The target was a DUF3168 domain-containing protein, possibly a single domain of it.

Target sequence: MSTARMVYQALVRTKELTQLLAHGKKSIYHGHSPNAGTYPVLVYSVISDVPALSADGTELERRITVRIHILTKDGRCRAIHRAVQNTLLPLGFVRAQTQELVEKDIFVEITDYKTAVEGE

Starting nanobody, numbered sequentially: DVQLVESGGGLVQPGGSLRLSCAASESISDDDILAWYRQGPGEQRELVAVIMLEGFKNYADSVKGRFTISRDNAKNMVYLLMSNLRPEDTAVYYCNRLYDSPWGQGTQVTVSS

This is the structural model for those sequences.
Amino acid sequence: MSTARMVYQALVRTKELTQLLAHGKKSIYHGHSPNAGTYPVLVYSVISDVPALSADGTELERRITVRIHILTKDGRCRAIHRAVQNTLLPLGFVRAQTQELVEKDIFVEITDYKTAVEGE
Amino acid sequence: DVQLVESGGGLVQPGGSLRLSCAASESISDDDILAWYRQGPGEQRELVAVIMLEGFKNYADSVKGRFTISRDNAKNMVYLLMSNLRPEDTAVYYCNRLYDSPWGQGTQVTVSS
């Protein structure tokens, strides 16, 4: 069982998100897009997954960072960005940073979501 | 699709406690995200609590510190322990896999003095 599969389940069940992607849930990839022919496409990665053990060992607090790439031909990703945020924030993630780049006429927005830690 | 049946609701005074139960019709996978929602009169259904793999949990701000979600995959059960109940917790409570459908009938919780 993996954190990546948990994230995938949340993303594919979000109709607001899948309705905006070129091939619905089939346009959601783990790690990287193997074939980019049709956009928009979403790629997710678990870039950090570190358990935090309480002193008495009864319950673990997980420190997870998920990276989301939104790939578009036209750079119009705001609705997709909002849908991803609406998927992940209720699970206890907060948006950490967003970056943008363009590569060979493909617009890429990269957003990291990190689990919130109590007191932060 | 997994069918989830809620139970354990009732009438309780402010400050009281209830434990809600949710029975699944099929085995619950360890990587399923399980959730409790509630819907008050005239309101939209809102997410109250989620439980994820390895016991990772999150709660709506309005219930943090008062509600505890738990799961027992061997028994195909999800629970919501509600403590220090307030009138604003009055709602029909629903259990489901996160963002999934369809919904069960729910279980009514009424907090009234």

All structures and effects described here were computed and may not reflect real binding.

## Trial 1: positions 58 and 99

The binder received Asn58→Leu and Tyr99→His. Asn58, in CDR2, had hydrogen-bonded to the backbone of target Pro90 and touched Leu91 and Gly92. Tyr99, in CDR3, had rested against target Arg13 and Thr87, hydrogen-bonding to the latter's backbone. Predicted binding deteriorated sharply, with no reliable pose. Losing both backbone bonds may have unmoored the binder.

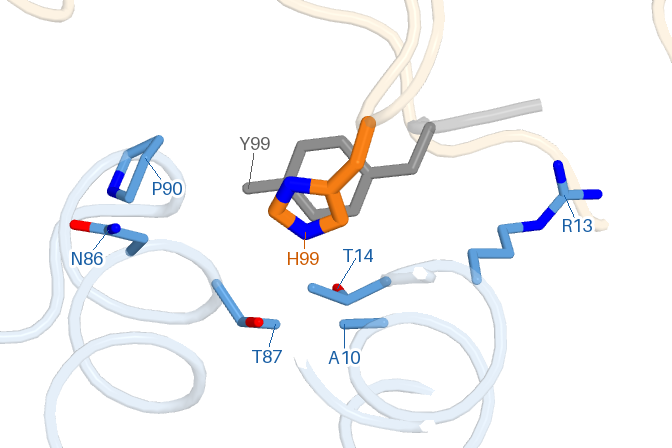
Tyr99→His near target Arg13, Thr87 and Pro90, with the old side chain gray, the new orange and target residues blue. These views use one predicted model apiece and draw its polar contacts as dashes; a bond that most other predictions lack is treated as absent in the text.

## Trial 2: positions 33 and 99

Ile33→Leu altered a CDR1 residue lying against target Met6, Ala10 and Leu91, while Tyr99→Phe removed the tyrosine hydroxyl. The model estimated that the pair greatly diminished binding. No credible complex emerged, so the contacts offered no explanation.

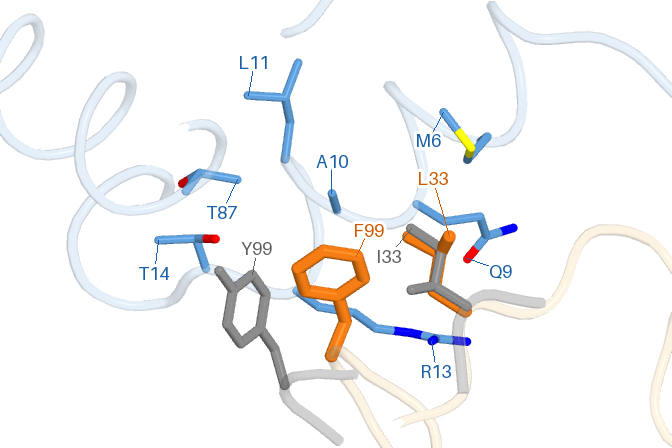
Tyr99→Phe and Ile33→Leu on the baseline pose, near target Met6, Ala10, Arg13 and Thr87.

## Trial 3: positions 54 and 99

Glu54→Asp shortened a CDR2 residue that grazed target Arg62, and Tyr99→Asn removed the ring beside target Thr87. The modelled complex showed severely impaired binding. Its geometry was uncertain, but asparagine was probably too short to replace tyrosine.

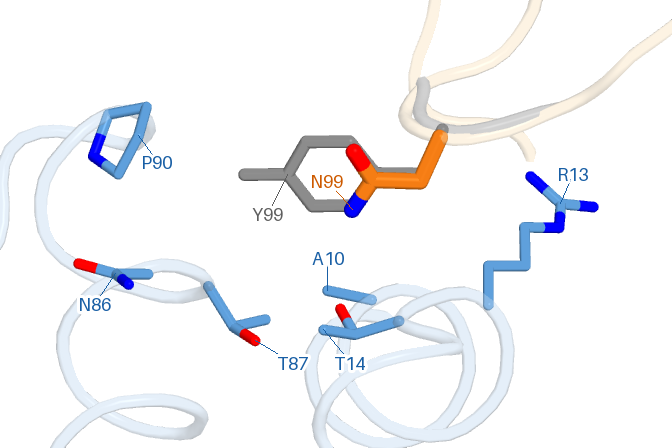
Tyr99→Asn on the baseline pose, near target Arg13 and Thr87.

## Trial 4: positions 31 and 50

Asp31→Glu lengthened CDR1's salt-bridge partner for target Arg5, and Val50→Lys replaced a CDR2 contact with target Leu91. Together they appeared to disfavor predicted binding strongly, leaving no dependable pose. A charge beside the hydrophobic leucine was one plausible cause.

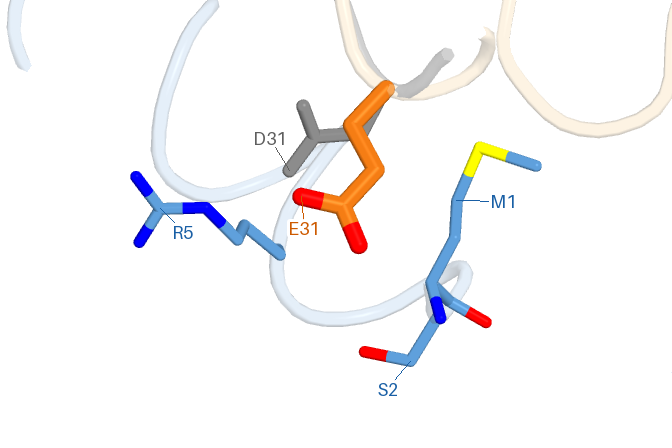
Asp31→Glu on the baseline pose, near target Met1, Ser2 and Arg5.

## Trial 5: positions 32 and 98

Asp32→Glu extended a CDR1 residue that brushed target Arg13, and Leu98→Phe enlarged a CDR3 residue touching target Leu91. Relative to the baseline, predicted complex formation seemed essentially unaffected. Binder Glu32 and Asp100 gained salt bridges to Arg13, and Phe98 covered target Ala10, Pro90 and Leu91. Tyr99's hydrogen bond shifted from target Thr87 to Asn86. The added contacts brought no clear benefit, and neither change was kept.

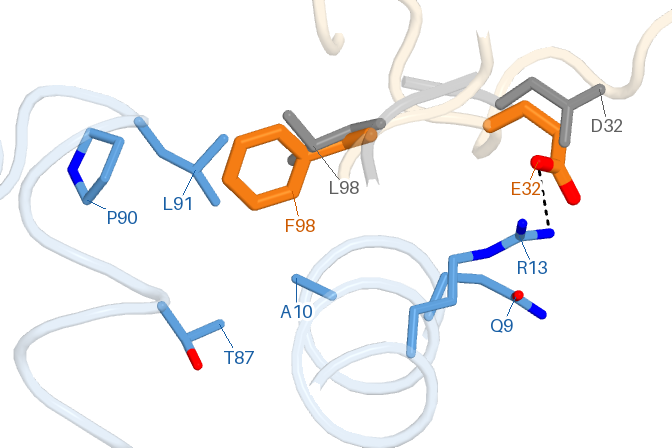
Leu98→Phe and Asp32→Glu near target Ala10, Arg13, Pro90 and Leu91.

## Trial 6: positions 55 and 99

Gly55→Arg, at a CDR2 position without steady target contact, accompanied Tyr99→Phe. Predicted binding deteriorated. Arg55 reached target Glu120, while Phe99 still lay against target Arg13 and Thr87 but lacked the hydrogen bond, a possible source of the decline.

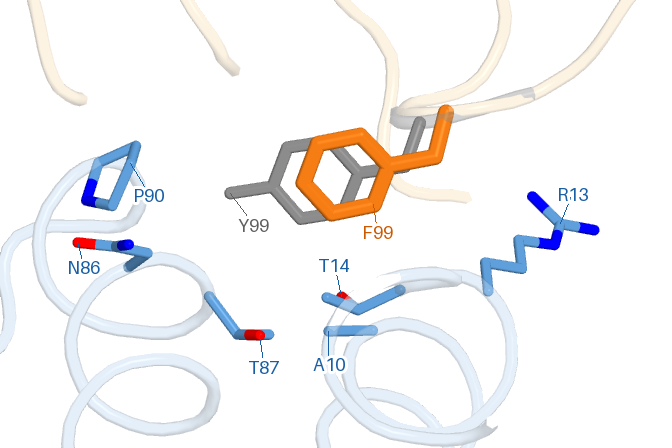
Tyr99→Phe near target Arg13, Thr87 and Pro90.

## Trial 7: positions 52 and 53

Met52→Ala and Leu53→Gly trimmed two CDR2 residues touching target Met6; Met52 had also met Leu91. The model estimated that the pair boosted binding, and this became the baseline. Ala52 retained Met6, while Gly53 skimmed target Met1. Binder Asp31 gained target Gln9 and Leu98 gained Pro90, although Val50 lost Leu91. Less bulk perhaps let the binder settle more comfortably around Met6.

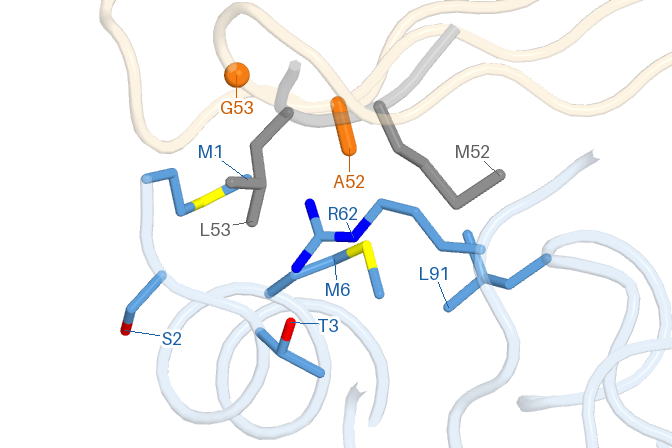
Met52→Ala and Leu53→Gly near target Met1, Met6 and Leu91.

## Trial 8: positions 56 and 99

Phe56→Asp replaced a CDR2 ring nestled among target Met6, Ile64 and Leu91, and Tyr99→Phe came with it. The computed complex showed greatly impaired binding and no trustworthy pose. Burying a carboxylate in that hydrophobic patch was probably costly, though its effect was not isolated.

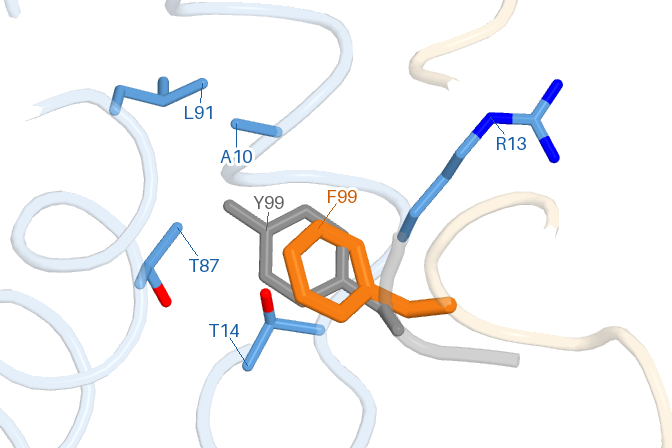
Tyr99→Phe on the baseline pose, near target Ala10, Arg13 and Thr87.

## Trial 9: positions 30 and 99

Asp30→His, at a CDR1 position marginally touching target Met1, was paired with Tyr99→Phe. Together they appeared to disfavor predicted binding. His30 hydrogen-bonded to Met1's backbone, but Phe99 lost target Ala10, Arg13 and the Thr87 bond while gaining Pro90, which binder Leu98 released. The new bond apparently could not offset these losses.

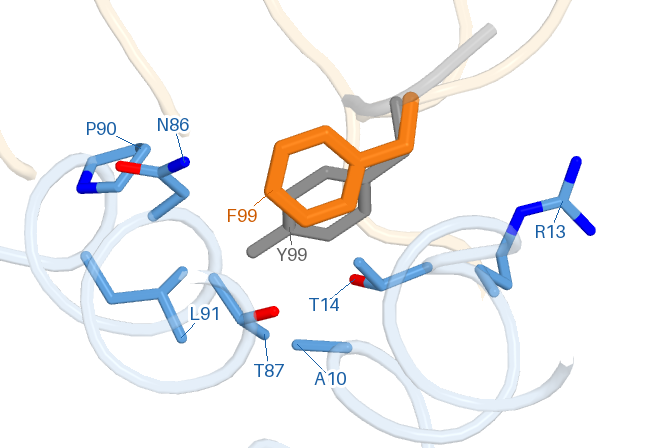
Tyr99→Phe near target Ala10, Arg13, Thr87 and Pro90.

## Trial 10: positions 31 and 56

Asp31→Thr removed the charge facing target Arg5, and Phe56→Arg replaced the ring against target Met6, Ile64 and Leu91. Relative to the baseline, they seemed to disfavor modelled complex formation heavily. No convincing pose remained; arginine, like aspartate, may have been unsuited to the nonpolar patch.

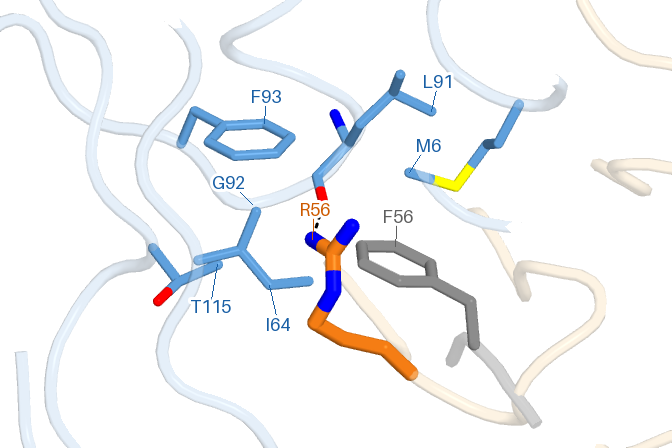
Phe56→Arg near target Met6, Ile64 and Leu91.

## Trial 11: position 56

Phe56→Tyr added a hydroxyl to the ring contacting target Met6, Ile64 and Leu91. Predicted binding improved, and the change entered the baseline. Tyr56 kept all three contacts and hydrogen-bonded to Leu91's backbone, while binder Tyr99 gained target Pro90. The hydroxyl probably supplied a polar anchor without sacrificing hydrophobic packing.

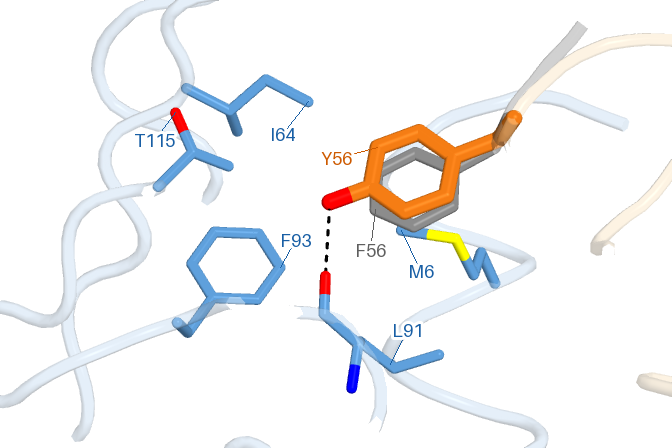
Phe56→Tyr near target Met6, Ile64 and Leu91.

## Trial 12: positions 52 and 57

Ala52→Gly removed the methyl touching target Met6, and Lys57→Arg altered a CDR2 residue with no lasting target contact. The model estimated that these diminished binding. Gly52 only brushed target Met1 and Met6, Arg57 found no partner, and binder Val50 and Tyr99 lost target Pro90. Position 52 may have needed a small side chain rather than none.

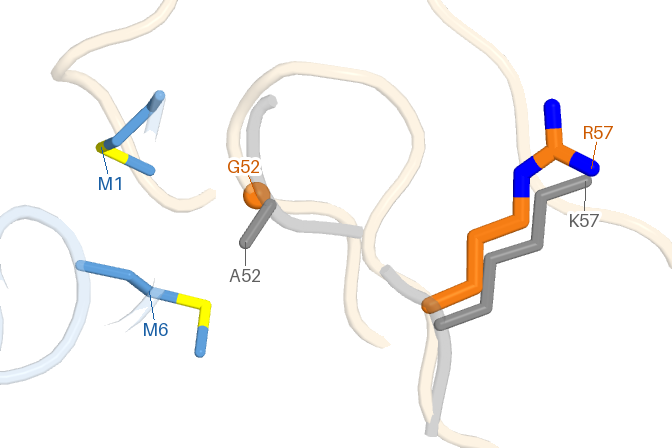
Ala52→Gly and Lys57→Arg, with target Met1 and Met6.

## Trial 13: position 99

Tyr99→Gly deleted the side chain spanning target Ala10, Arg13, Thr87 and Pro90. The modelled complex showed impaired binding. Gly99 merely grazed Arg13, and the Thr87 bond vanished. Binder Arg97 met Arg13 and Val50 moved from Pro90 to Leu91, apparently without making up for the tyrosine.

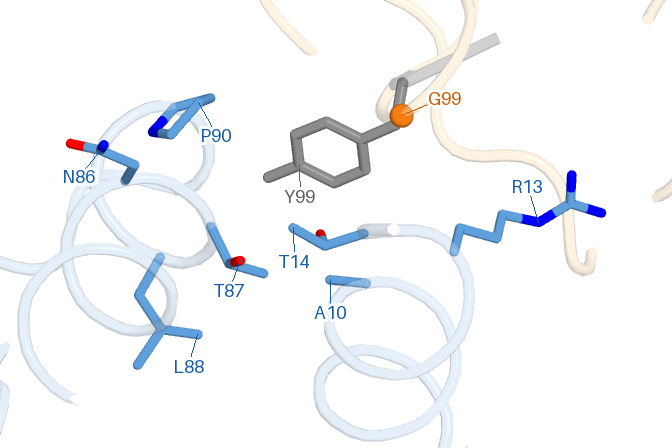
Tyr99→Gly near target Ala10, Arg13, Thr87 and Pro90.

## Trial 14: positions 58 and 99

Asn58→Glu and Tyr99→Trp replaced the residues bonded to the backbones of target Pro90 and Thr87. Together they appeared to disfavor predicted binding markedly. Glu58 touched target Leu91 and Gly92, while Trp99 packed broadly and hydrogen-bonded to target Thr14. Both original bonds were gone, probably in part because glutamate cannot donate to a backbone carbonyl.

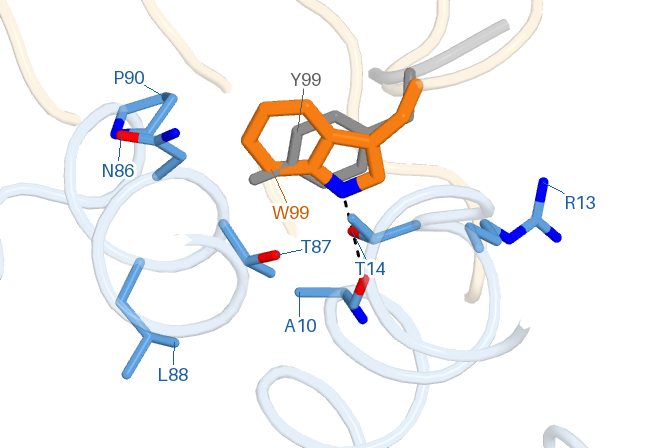
Tyr99→Trp near target Arg13, Thr14, Thr87 and Pro90.

## Trial 15: positions 33 and 53

Ile33→Leu reshaped a contact with target Met6 and Ala10, and Gly53→Arg added bulk beside target Met1. Relative to the baseline, they seemed to disfavor computed complex formation strongly. Leu33 additionally reached target Met1 and Gln9. Arg53 bonded to Met1's backbone but approached target Arg62, and binder Val50, Leu98 and Tyr99 all lost target Pro90. Repulsion or crowding may have displaced the binder.

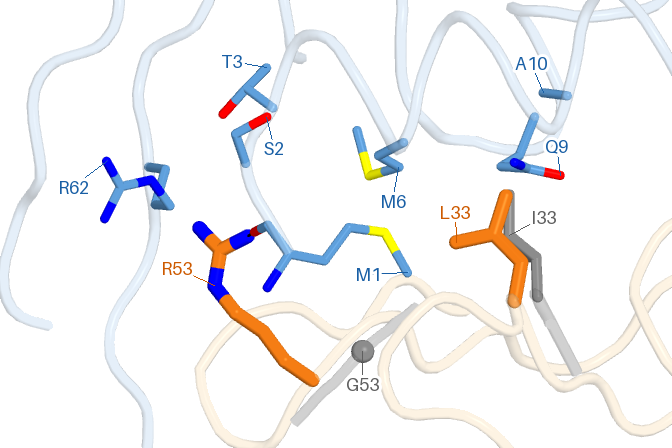
Ile33→Leu and Gly53→Arg near target Met1, Met6, Ala10 and Arg62.

## Trial 16: positions 31 and 55

Asp31→Pro replaced a residue touching target Gln9 and salt-bridged to Arg5, while Gly55→Asn altered a position without steady contact. Predicted binding improved, and both entered the baseline. Pro31 kept only Gln9, Asn55 found no partner, and binder Tyr99 lost target Pro90. The contacts did not explain the gain; proline might have stiffened CDR1.

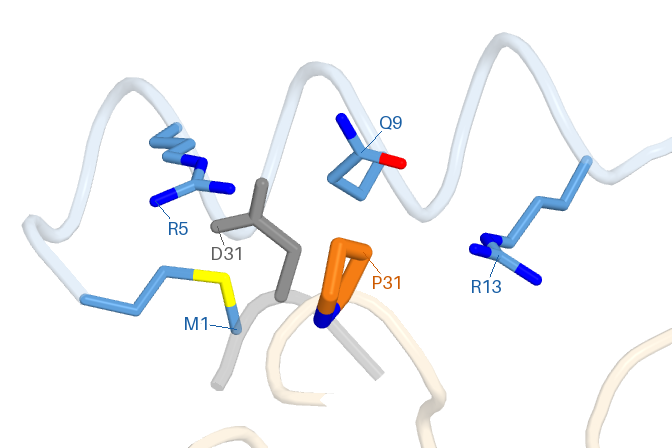
Asp31→Pro near target Arg5 and Gln9.

## Trial 17: position 99

Tyr99→Leu replaced the ring against target Ala10, Arg13 and Thr87. The model estimated that it diminished binding drastically. Leu99 made only glancing contacts, binder Asn58 lost target Pro90 and Leu91, and Tyr56 lost target Arg62. Hydrophobicity alone apparently could not replace tyrosine's shape and hydrogen bond.

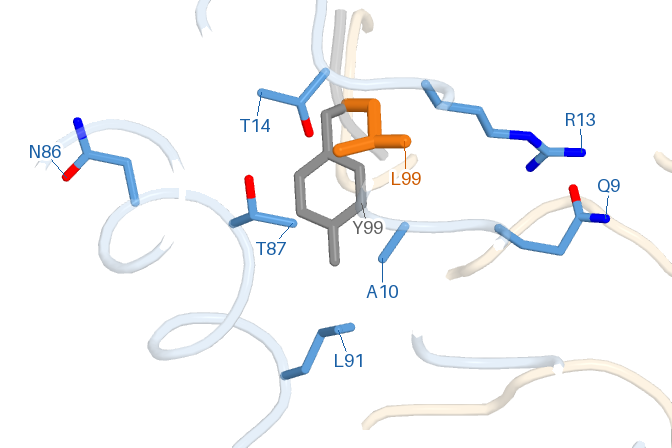
Tyr99→Leu near target Ala10, Arg13, Thr14 and Thr87.

## Trial 18: positions 98 and 99

Leu98→Val shortened a contact with target Pro90, alongside Tyr99→Phe. The modelled complex showed much impaired binding. Val98 scarcely reached target Leu91, and Phe99 lost target Arg13 and the Thr87 bond. Binder Tyr56 left target Arg62 and Ile64 for Val117, and Lys57 bonded to target Glu118, suggesting that a weakened CDR3 let the binder slide.

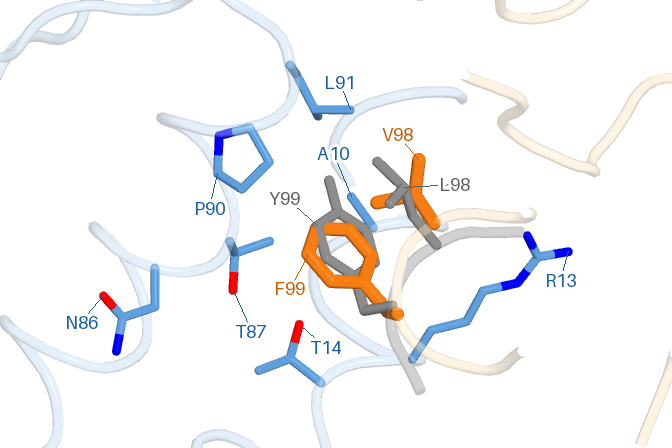
Tyr99→Phe and Leu98→Val near target Ala10, Thr87, Pro90 and Leu91.

## What the predictions favored

The best design came from trial 16 and carried Asp31→Pro, Met52→Ala, Leu53→Gly, Gly55→Asn and Phe56→Tyr. Its interface was confidently modelled and its predicted binding far exceeded the starting design's.

Final sequence: DVQLVESGGGLVQPGGSLRLSCAASESISDPDILAWYRQGPGEQRELVAVIAGENYKNYADSVKGRFTISRDNAKNMVYLLMSNLRPEDTAVYYCNRLYDSPWGQGTQVTVSS

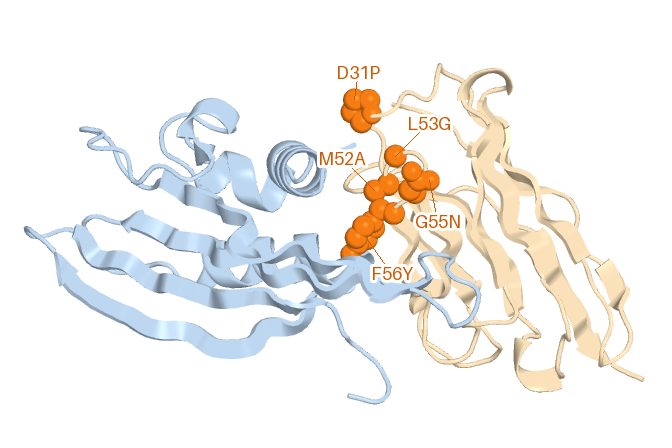
The final complex, target pale blue and binder pale orange, with side chains differing from the start as orange spheres.

The predictions favored three binder side chains that combined packing with hydrogen bonds to the target backbone: Tyr56 to Leu91, Asn58 to Pro90 and Tyr99 to Thr87. Every variant lacking Tyr99 fared worse, although only glycine and leucine were tested alone.

Around these anchors, the favored design placed nonpolar Ile33 against target Ala10 and Leu91, and Leu47, Val50 and Leu98 against target Pro90. Small residues suited positions 52 and 53, with Ala52 still touching target Met6. At the edges, binder Asp30, Asp32 and Lys64 paired with target Arg5, Arg13 and Glu118, but extra salt bridges did not guarantee a gain.

Judging partly from paired changes, the predictions argued against charges at binder positions 50, 56 and 58, a bulky positive residue at 53, and any loss of the three backbone hydrogen bonds.